# Substitutions in an antibody Fv modelled against a YcfA family protein

A loop phenylalanine was the most distinctive residue of the site, with both chains of the starting antibody Fv gathered around its ring. The target was a YcfA family protein, possibly a single domain of it, from an unclassified member of the Parcubacteria group. All structures and changes in binding came from a prediction model's assessment of each variant, and none was measured.

Target sequence: MGEYANVKIKKLLNFIKRLVSHNKDLQLVQGGRHNYLVKYPFWSRPFPIPFKQRIVSKFIVKDLKEALVKDNICTEEEFDNEFK

Starting design: VH: DVQLQESGPSLVKPSQTLSLTCSVTGDSISRGHWSWIRKFPGNRLEYMGYVGSNGKTYYNPSLKSRISITRDTSKNQYYLDLNSVTTEDTATYYCANARLNYWGQGTLVTVSA VL: DIVLTQSPATLSVTPGNSVSLSCRASQSIDESLHWYQQKSHESPRLLIKYASELESGIPSRFRGRGRGTRFRLSINSVETEDFGMYFCQQHYNRLFTFGGGTKLEIK

Predicted structure:
């Protein structure tokens, strides 16, 4: 699957920031020198997003989508409209 | 800052429905998940469940057929209904946000004949 | 259900001394554990997130550690305002569960 092969880190972070503005339980924080953490109370651990590269791994993008959709933080359509 | 406050009766008879209201100020309940927790005599805490964005709910399986958590976004309130109560439902009931870092002050509900 | 067992049930300490509280999980929960303080007639107060991350506004004398099934909360140089109940809570799954608590009291 070639989906999400060219997702830029800036665009992904801006999308997450919009979700944070609409869902107070979602947090985006800097986790270390080279990643952000997406936090949600019903996730067992924060979701790391590395930002060393301008393009985010398609596997990270897909895993983030699955986490967000599973907990109804966004719909599959909302995510795909942004990144497909 | 977010403030939560529980309200409702302090005494409920067995077999009746326990109904509580949580009033939220400083944030809109339409944007997030809102929880109920109770503390039994003897200091045992039990997570009861939540209502979230889109009105979707999660309930502790131990309460599943007896519990309902609902909300009214126009009043910025959410509610706990616990059906068919027994004396074992006597507890201090708390409302809290999803992160469990903002809690109401708690309300003691006694179930007694 | 994931059962959390806290020990000791009661811990007596003289202010200025350090203590350590234990929480044991019935299965591995990685680092998915929070710690709360509850003083008499107050609501629980979140202290530690994800086993070791200090909540904003909590004094640095509180420290959490652990992974898997064994967790500890340490309080370095206990102060008089620290007395009360301490609970661990797992968030490994959506059915949050709490430990039975440790009462920290003045010796």
């Amino acid at each position: 699957m070639g989906e999400y092969a060219n997702v830029k880190i800036k665009k992904l972070l801006n999308f997450i920031k919009r979700l944070v503005s609409h869902n107070k339980d979602l947090q985006l924080v800097q986790g270390g020198r080279h990643n952000y953490l997406v936090k949600y109370p019903f996730w067992s651990r924060p979701f790391p997003i590395p930002f060393k590269q301008r393009i985010v791994s398609k596997f990270i993008v897909k895993d983030l989508k699955e986490a967000l959709v599973k907990d109804n933080i966004c719909t599959e359509e909302e995510f795909d409209n942004e990144f497909k | 800052d977010v403030q939560l406050q529980e309200s409702g009766p302090s005494l409920v008879k067995p077999s009746q429905t326990l109904s509580l209201t949580c009033s939220v100020t400083g944030d809109s309940i339409s944007r997030g998940h809102w929880s109920w927790i109770r503390k039994f005599p003897g200091n045992r805490l039990e997570y009861m469940g939540y209502v979230g964005s889109n009105g979707k709910t999660y309930y502790n399986p131990s309460l599943k057929s007896r519990i309902s958590i609902t909300r009214d976004t126009s009043k910025n309130q959410y509610y706990l209904d616990l059906n068919s109560v027994t004396t074992e439902d006597t507890a201090t009931y708390y409302c809290a946000n999803a992160r469990l870092n903002y809690w109401g002050q708690g309300t003691l509900v006694t179930v007694s004949a | 259900d994931i059962v959390l067992t806290q020990s000791p049930a009661t811990l007596s300490v003289t202010p200025g001394n350090s203590v350590s509280l234990s929480c044991r999980a019935s299965q591995s929960i990685d680092e998915s554990l929070h710690w709360y303080q509850q003083k008499s007639h107050e609501s629980p107060r979140l202290l530690i997130k994800y086993a070791s991350e200090l909540e904003s506004g909590i004094p640095s004398r509180f420290r959490g550690r652990g992974r898997g099934t064994r967790f500890r909360l340490s309080i370095n140089s206990v102060e008089t305002e620290d007395f009360g109940m301490y609970f661990c809570q797992q968030h490994y799954n959506r059915l949050f569960t709490f430990g039975g608590g440790t009462k920290l009291e003045i010796k």

Numbering is sequential along each chain. Binder residues are labelled VH or VL, and those without a chain label belong to the target. The phenylalanine, F42, lay in a loop running from Y40 to P46, flanked at the site by the N23–D25 loop and the charged residues K39 and D71. Each variant was built on the best design so far, the current lead, and compared with it.

## VH H33G

VH H33G merited attention because it improved predicted binding. The CDR-H1 histidine had hydrogen-bonded to D25 and Y40 and rested against Y40 and F42. Glycine kept only the backbone hydrogen bond to D25, while VH R31 and VH A98 also lost some packing. These losses did not explain the gain, although the ring may have been an awkward fit. The variant became the current lead.

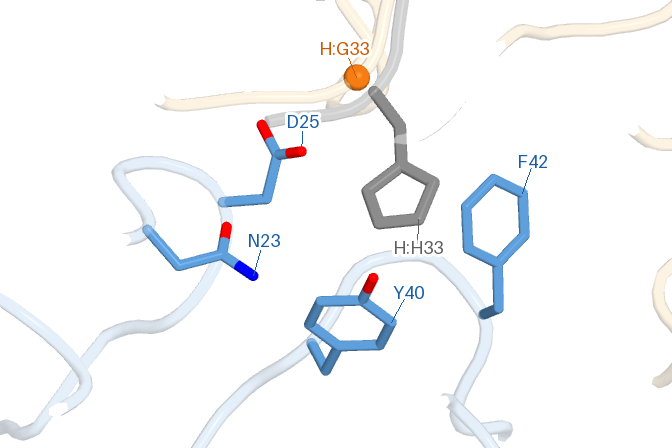
VH H33G near target D25, Y40 and F42, with the old side chain in gray, the new residue in orange and target residues in blue. Here and below, any dashes link polar atoms that lie close in one sampled model; the discussion ignores those that don't recur across predictions.

## VH G33S and VH S53L

With VH G33S and VH S53L together, predicted binding improved. Serine at VH 33 added a second hydrogen bond to D25 and touched F42, restoring contacts with little bulk. In CDR-H2, leucine replaced a hydrogen bond to N23 with packing against it, and VH A98 regained contact with P41. Neither substitution could be credited alone, and both were carried forward.

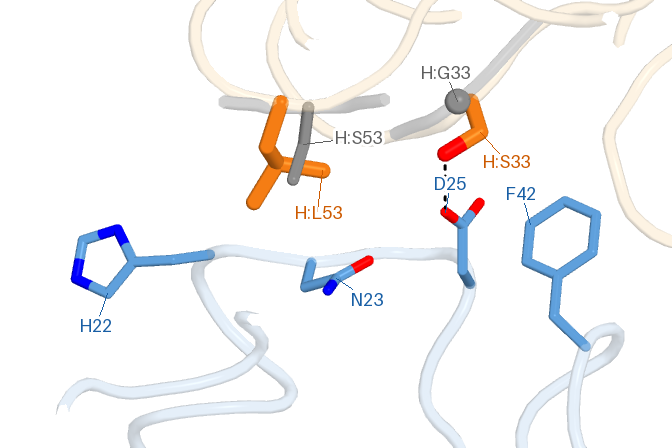
VH G33S and VH S53L with target H22, N23, D25 and F42.

## VH L53Y

VH L53Y essentially left modelled binding as it was. Leucine had lain against N23, and the larger tyrosine reached H22 as well. The extra contact apparently counted for little, and leucine stayed.

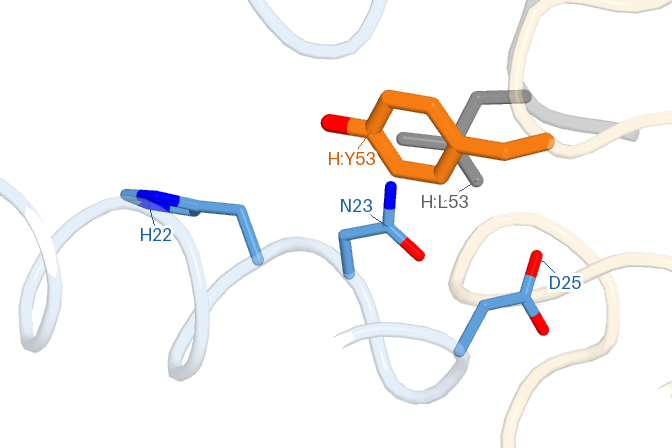
VH L53Y beside target H22, N23 and D25.

## VH R99W

In the predictions, VH R99W appeared to strengthen binding. The CDR-H3 arginine had hydrogen-bonded to the backbone of K24 and D25 and packed against Q27 and P41. Tryptophan gave up the K24 bond but kept the rest, extending its packing to K39 and Y40. Its broad, rigid ring probably covered this surface better, and it removed a positive charge from a region holding two target lysines. This variant became the current lead.

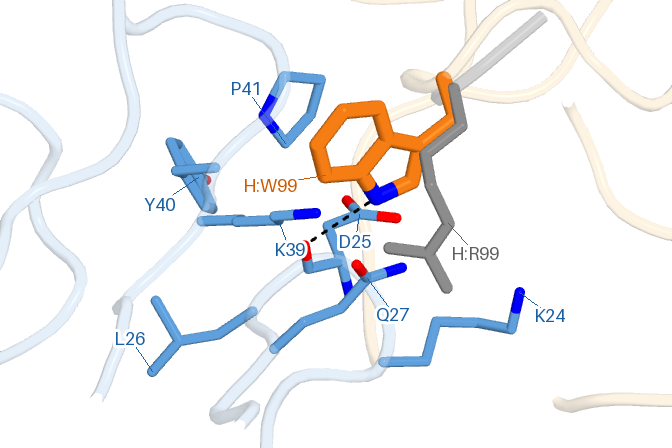
VH R99W among target K24, D25, Q27, K39, Y40 and P41.

## VH L53Y with VH W99 in place

In this binder, VH L53Y did not alter predicted binding. Leucine now only grazed N23, N72 and I73, whereas tyrosine settled against H22 and N23. Closer contact again brought no benefit, suggesting a peripheral position, and the current lead stood.

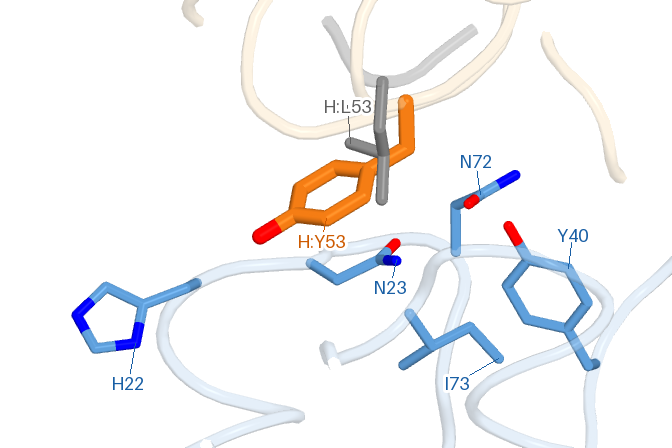
VH L53Y with target H22, N23, N72 and I73.

## VH S33H and VL R94Q

Combining VH S33H with VL R94Q diminished predicted affinity relative to the current lead. Histidine kept the contacts with D25 and F42 and added a hydrogen bond to D25. In CDR-L3, however, glutamine made no lasting contact where arginine had packed on F42 and formed a salt bridge with D71. VH A98 also left F42, and VL R67 approached the like-charged R45. Either the lost arginine or the returning histidine could have been responsible, and neither substitution was kept.

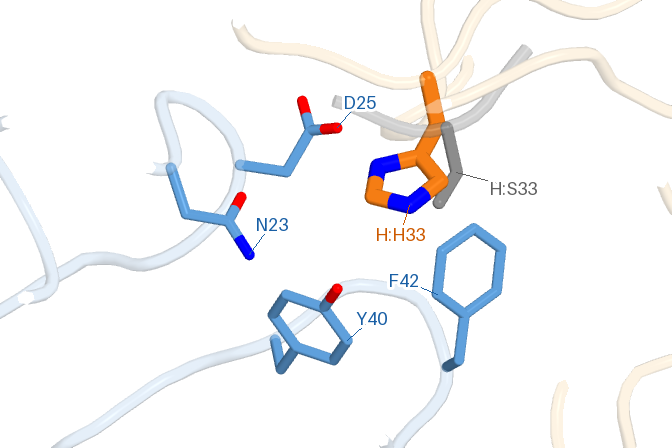
VH S33H near target D25, Y40 and F42.

## VH Y50I and VL Y50S

The pairing of VH Y50I and VL Y50S merited attention because it left predicted binding about level. Isoleucine in CDR-H2 kept the tyrosine's contact with F42 and added P41, but serine in CDR-L2 lost the packing on K39, R45 and P46. The pose shifted: VH K56 formed a salt bridge with D71 and joined VH Y58 against F42, while hydrogen bonds to the K24 and S44 backbones disappeared. Gains may have offset losses, and the current lead was retained.

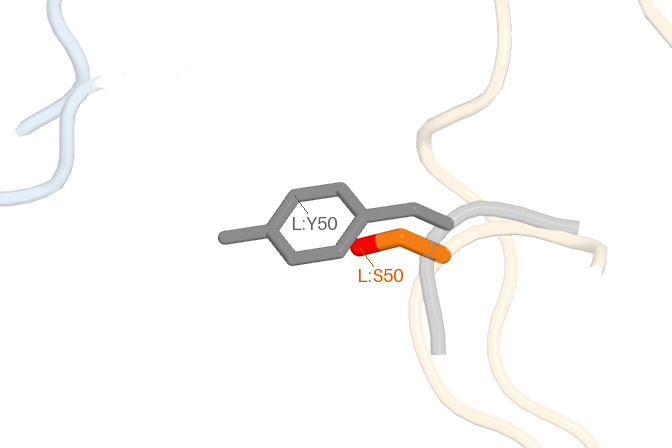
VL Y50S, with the old binder laid onto the new pose and no target residue close enough to be drawn.

## VH W99R and VL F96L

With VH W99R and VL F96L, predicted binding worsened sharply. Arginine hydrogen-bonded to Q27 and the K24 backbone but lacked the tryptophan's contacts with D25, K39 and Y40. The smaller leucine in CDR-L3 no longer reached F42. VL Y92 gained contact with S44, but two aromatic contributions had gone at once, which plausibly explained the size of the fall. The pair was discarded.

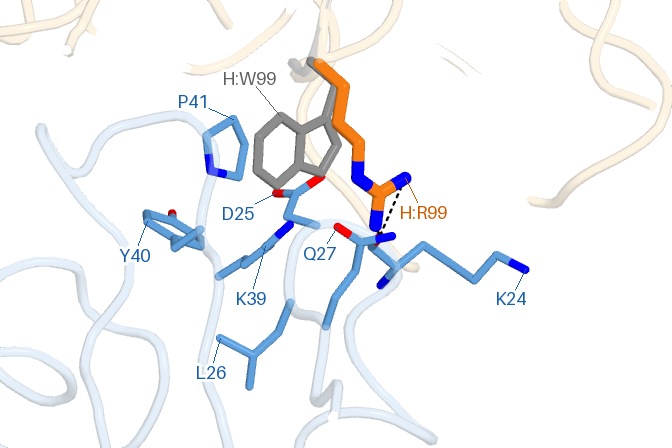
VH W99R with target K24, D25, Q27, K39, Y40 and P41.

## VH L53S and VH W99R

The net effect of VH L53S and VH W99R was to reduce modelled binding, and the pair was not kept. Serine, like leucine, made only glancing contact. Arginine bonded to the K24 and D25 backbone but again left K39 and Y40 uncovered, making it the likelier cause. The milder decline than in the preceding variant hinted that VL F96 also mattered.

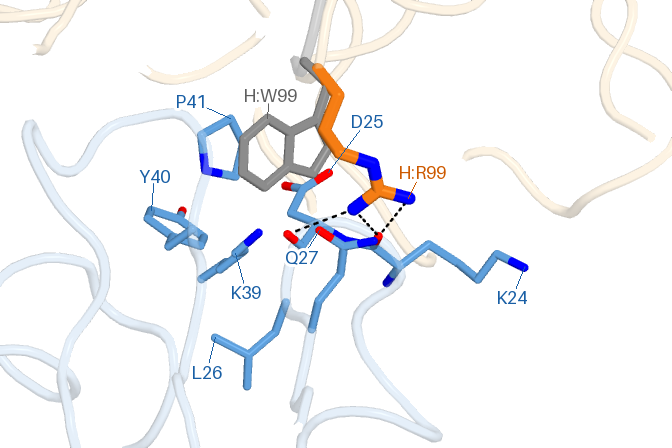
VH W99R beside target K24, D25, Q27, K39, Y40 and P41.

## VL Y50N

According to the model, VL Y50N appeared to compromise binding severely. Tyrosine had spread across K39, R45 and P46, whereas asparagine merely brushed V29 in a different pose. An aromatic face suits proline rings and the long stems of basic residues, and a short amide probably could not hold the Fv there. Tyrosine was retained.

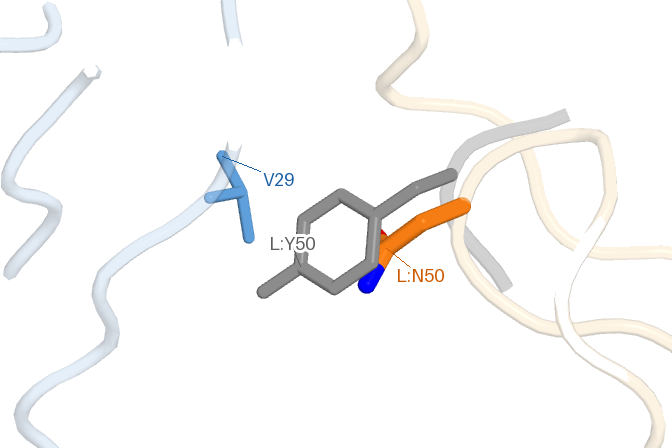
VL Y50N near target V29, with the old binder laid onto the new pose.

## VL S32R

In this binder, VL S32R greatly reduced predicted binding and was rejected. Like the CDR-L1 serine, arginine touched S44 and hydrogen-bonded to its backbone, but it placed a positive charge near R45. VL Y50 lost P46 and VL H91 lost S44, despite new contacts from VH W99 to D25 and VL R94 to the F42 backbone. Repulsion and crowding were both plausible causes.

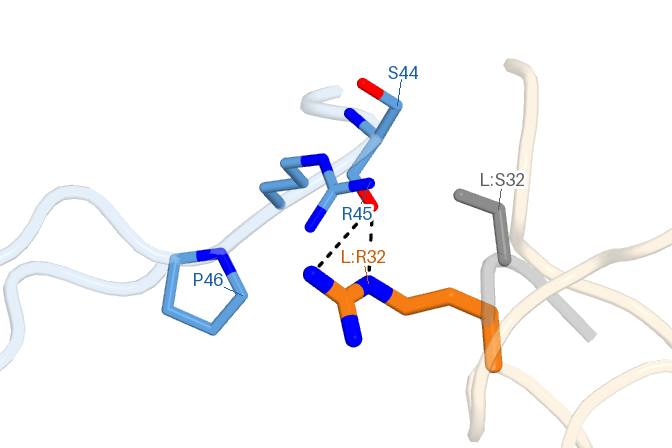
VL S32R against target S44, R45 and P46.

## VL S32A

VL S32A retained about the predicted affinity of the current lead, without replacing it. Alanine still rested on S44 but could not make the hydrogen bond to its backbone. Taken with the arginine result, this suggested that a small, uncharged side chain mattered more here than the bond.

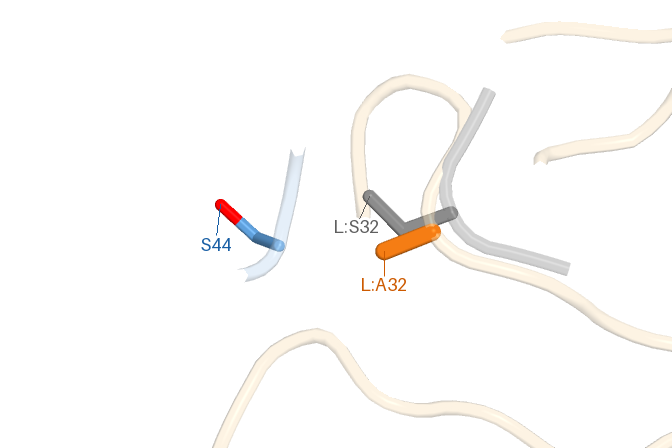
VL S32A beside target S44.

## VH L53F and VH W99Y

VH L53F with VH W99Y merited attention because the combination impaired predicted binding. Phenylalanine packed on N23, which leucine had only skimmed. Tyrosine kept the bond to the D25 backbone and packed on D25, Q27, Y40 and P41, but lost K39. Since VH 53 had already tolerated a ring, the smaller aromatic at VH 99 was the more probable cause, though it was not tested alone. Neither was adopted.

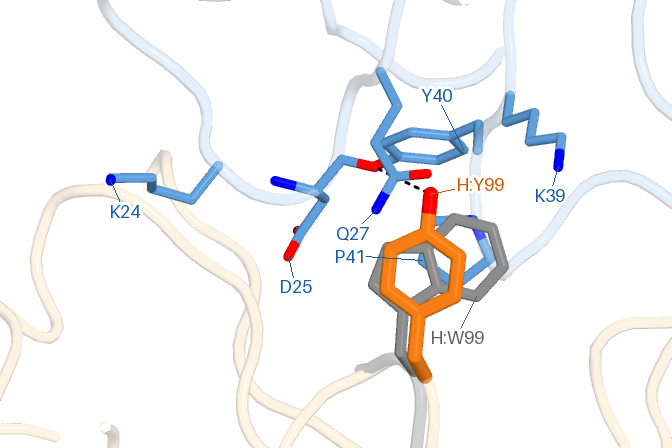
VH W99Y among target D25, Q27, K39, Y40 and P41.

## VH K56Q

With VH K56Q, predicted binding held. Glutamine reproduced both the hydrogen bond and the packing that the CDR-H2 lysine had made with N72. A neutral amide partner apparently needed no charge opposite it. The current lead was unchanged.

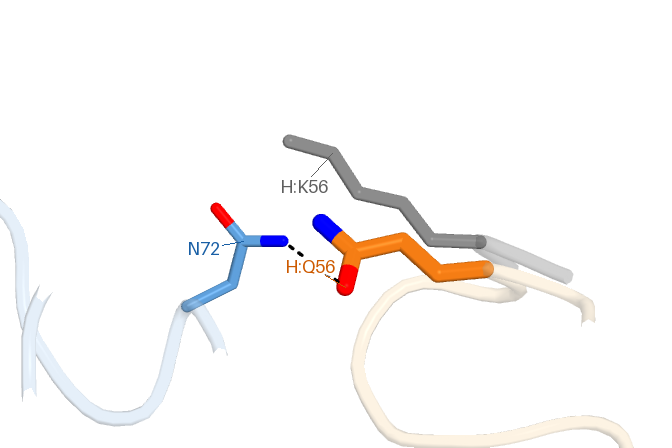
VH K56Q beside target N72.

## VH D27N

VH D27N had essentially no effect on modelled binding. Asparagine in CDR-H1 still packed against K24 but lost the aspartate's salt bridge to it. That ion pair may have been too exposed to water to contribute much. Aspartate remained in the current lead.

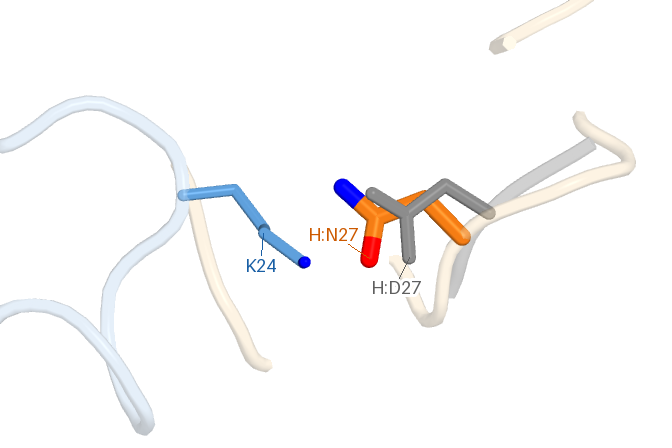
VH D27N beside target K24.

## VH G32D and VL R94N

In the predictions, VH G32D with VL R94N appeared to weaken binding greatly. Where the CDR-H1 glycine had scarcely met N23 and D25, aspartate packed on K24 and bonded to its backbone, but sat near the like-charged D25. Asparagine at VL 94 lost the D71 salt bridge and most contact with F42. VL R67 again approached R45, while VH R31 and VL Y92 gained packing on H22 and S44, respectively. Repulsion and the lost arginine could each have contributed, and the pair was set aside.

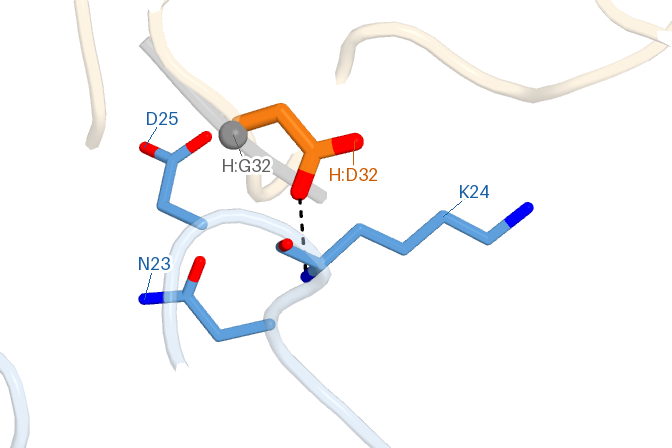
VH G32D near target N23, K24 and D25.

## VL Y50S

In this binder, VL Y50S alone reduced predicted binding and was not kept. Serine lost the tyrosine's packing on K39, R45 and P46, and VL H91 left S44. New contacts from VH W99 to D25 and VL Y92 to S44 apparently did not make up for this. The earlier neutral result therefore suggested that VH Y50I had compensated, perhaps through the shifted pose.

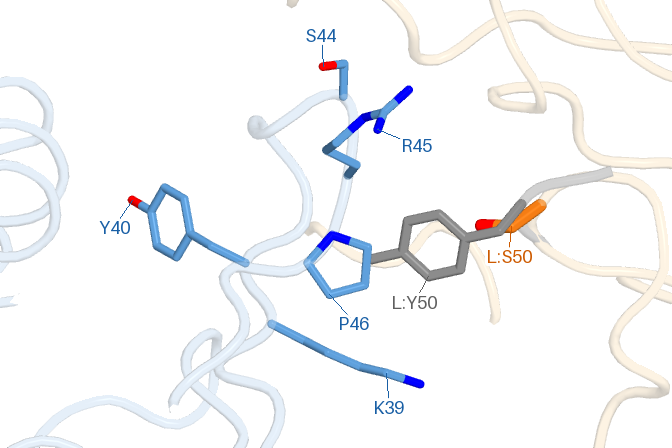
VL Y50S with target K39, S44, R45 and P46.

## The final design and the preferences of the site

The best design carried VH H33S, VH S53L and VH R99W, with VL unchanged. Its interface was modelled with confidence, and its predicted binding was far better than that of the starting design.

Final design: VH: DVQLQESGPSLVKPSQTLSLTCSVTGDSISRGSWSWIRKFPGNRLEYMGYVGLNGKTYYNPSLKSRISITRDTSKNQYYLDLNSVTTEDTATYYCANAWLNYWGQGTLVTVSA VL: DIVLTQSPATLSVTPGNSVSLSCRASQSIDESLHWYQQKSHESPRLLIKYASELESGIPSRFRGRGRGTRFRLSINSVETEDFGMYFCQQHYNRLFTFGGGTKLEIK

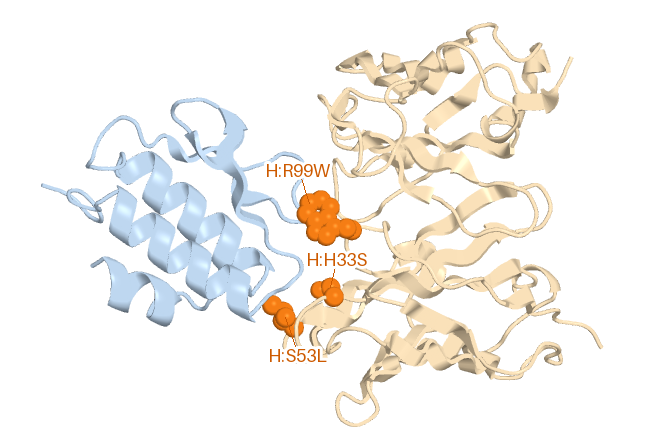
The whole final complex, with the target in pale blue, the binder in pale orange and side chains that differ from the start as orange spheres.

The predictions favored broad aromatic side chains on either side of K39: tryptophan at VH 99, across Q27 and K39–P41, and tyrosine at VL 50, across K39, R45 and P46. Around F42 they favored keeping VL F96 and VL R94, the latter also pairing with D71, although both were changed only in combination. Small residues were preferred at VH 33, which held D25 through its backbone, and at VL 32, against S44. The site was more permissive at VH 53, VH 56 and VH 27, where tyrosine, glutamine and asparagine, respectively, made little difference.

The changes to avoid, on these predictions, were a short polar residue at VL 50 on its own, arginine or probably tyrosine in place of VH W99, and a bulky positive side chain at VL 32 beside R45. Less certainly, they included an acid at VH 32 beside D25 and the loss of the arginine at VL 94.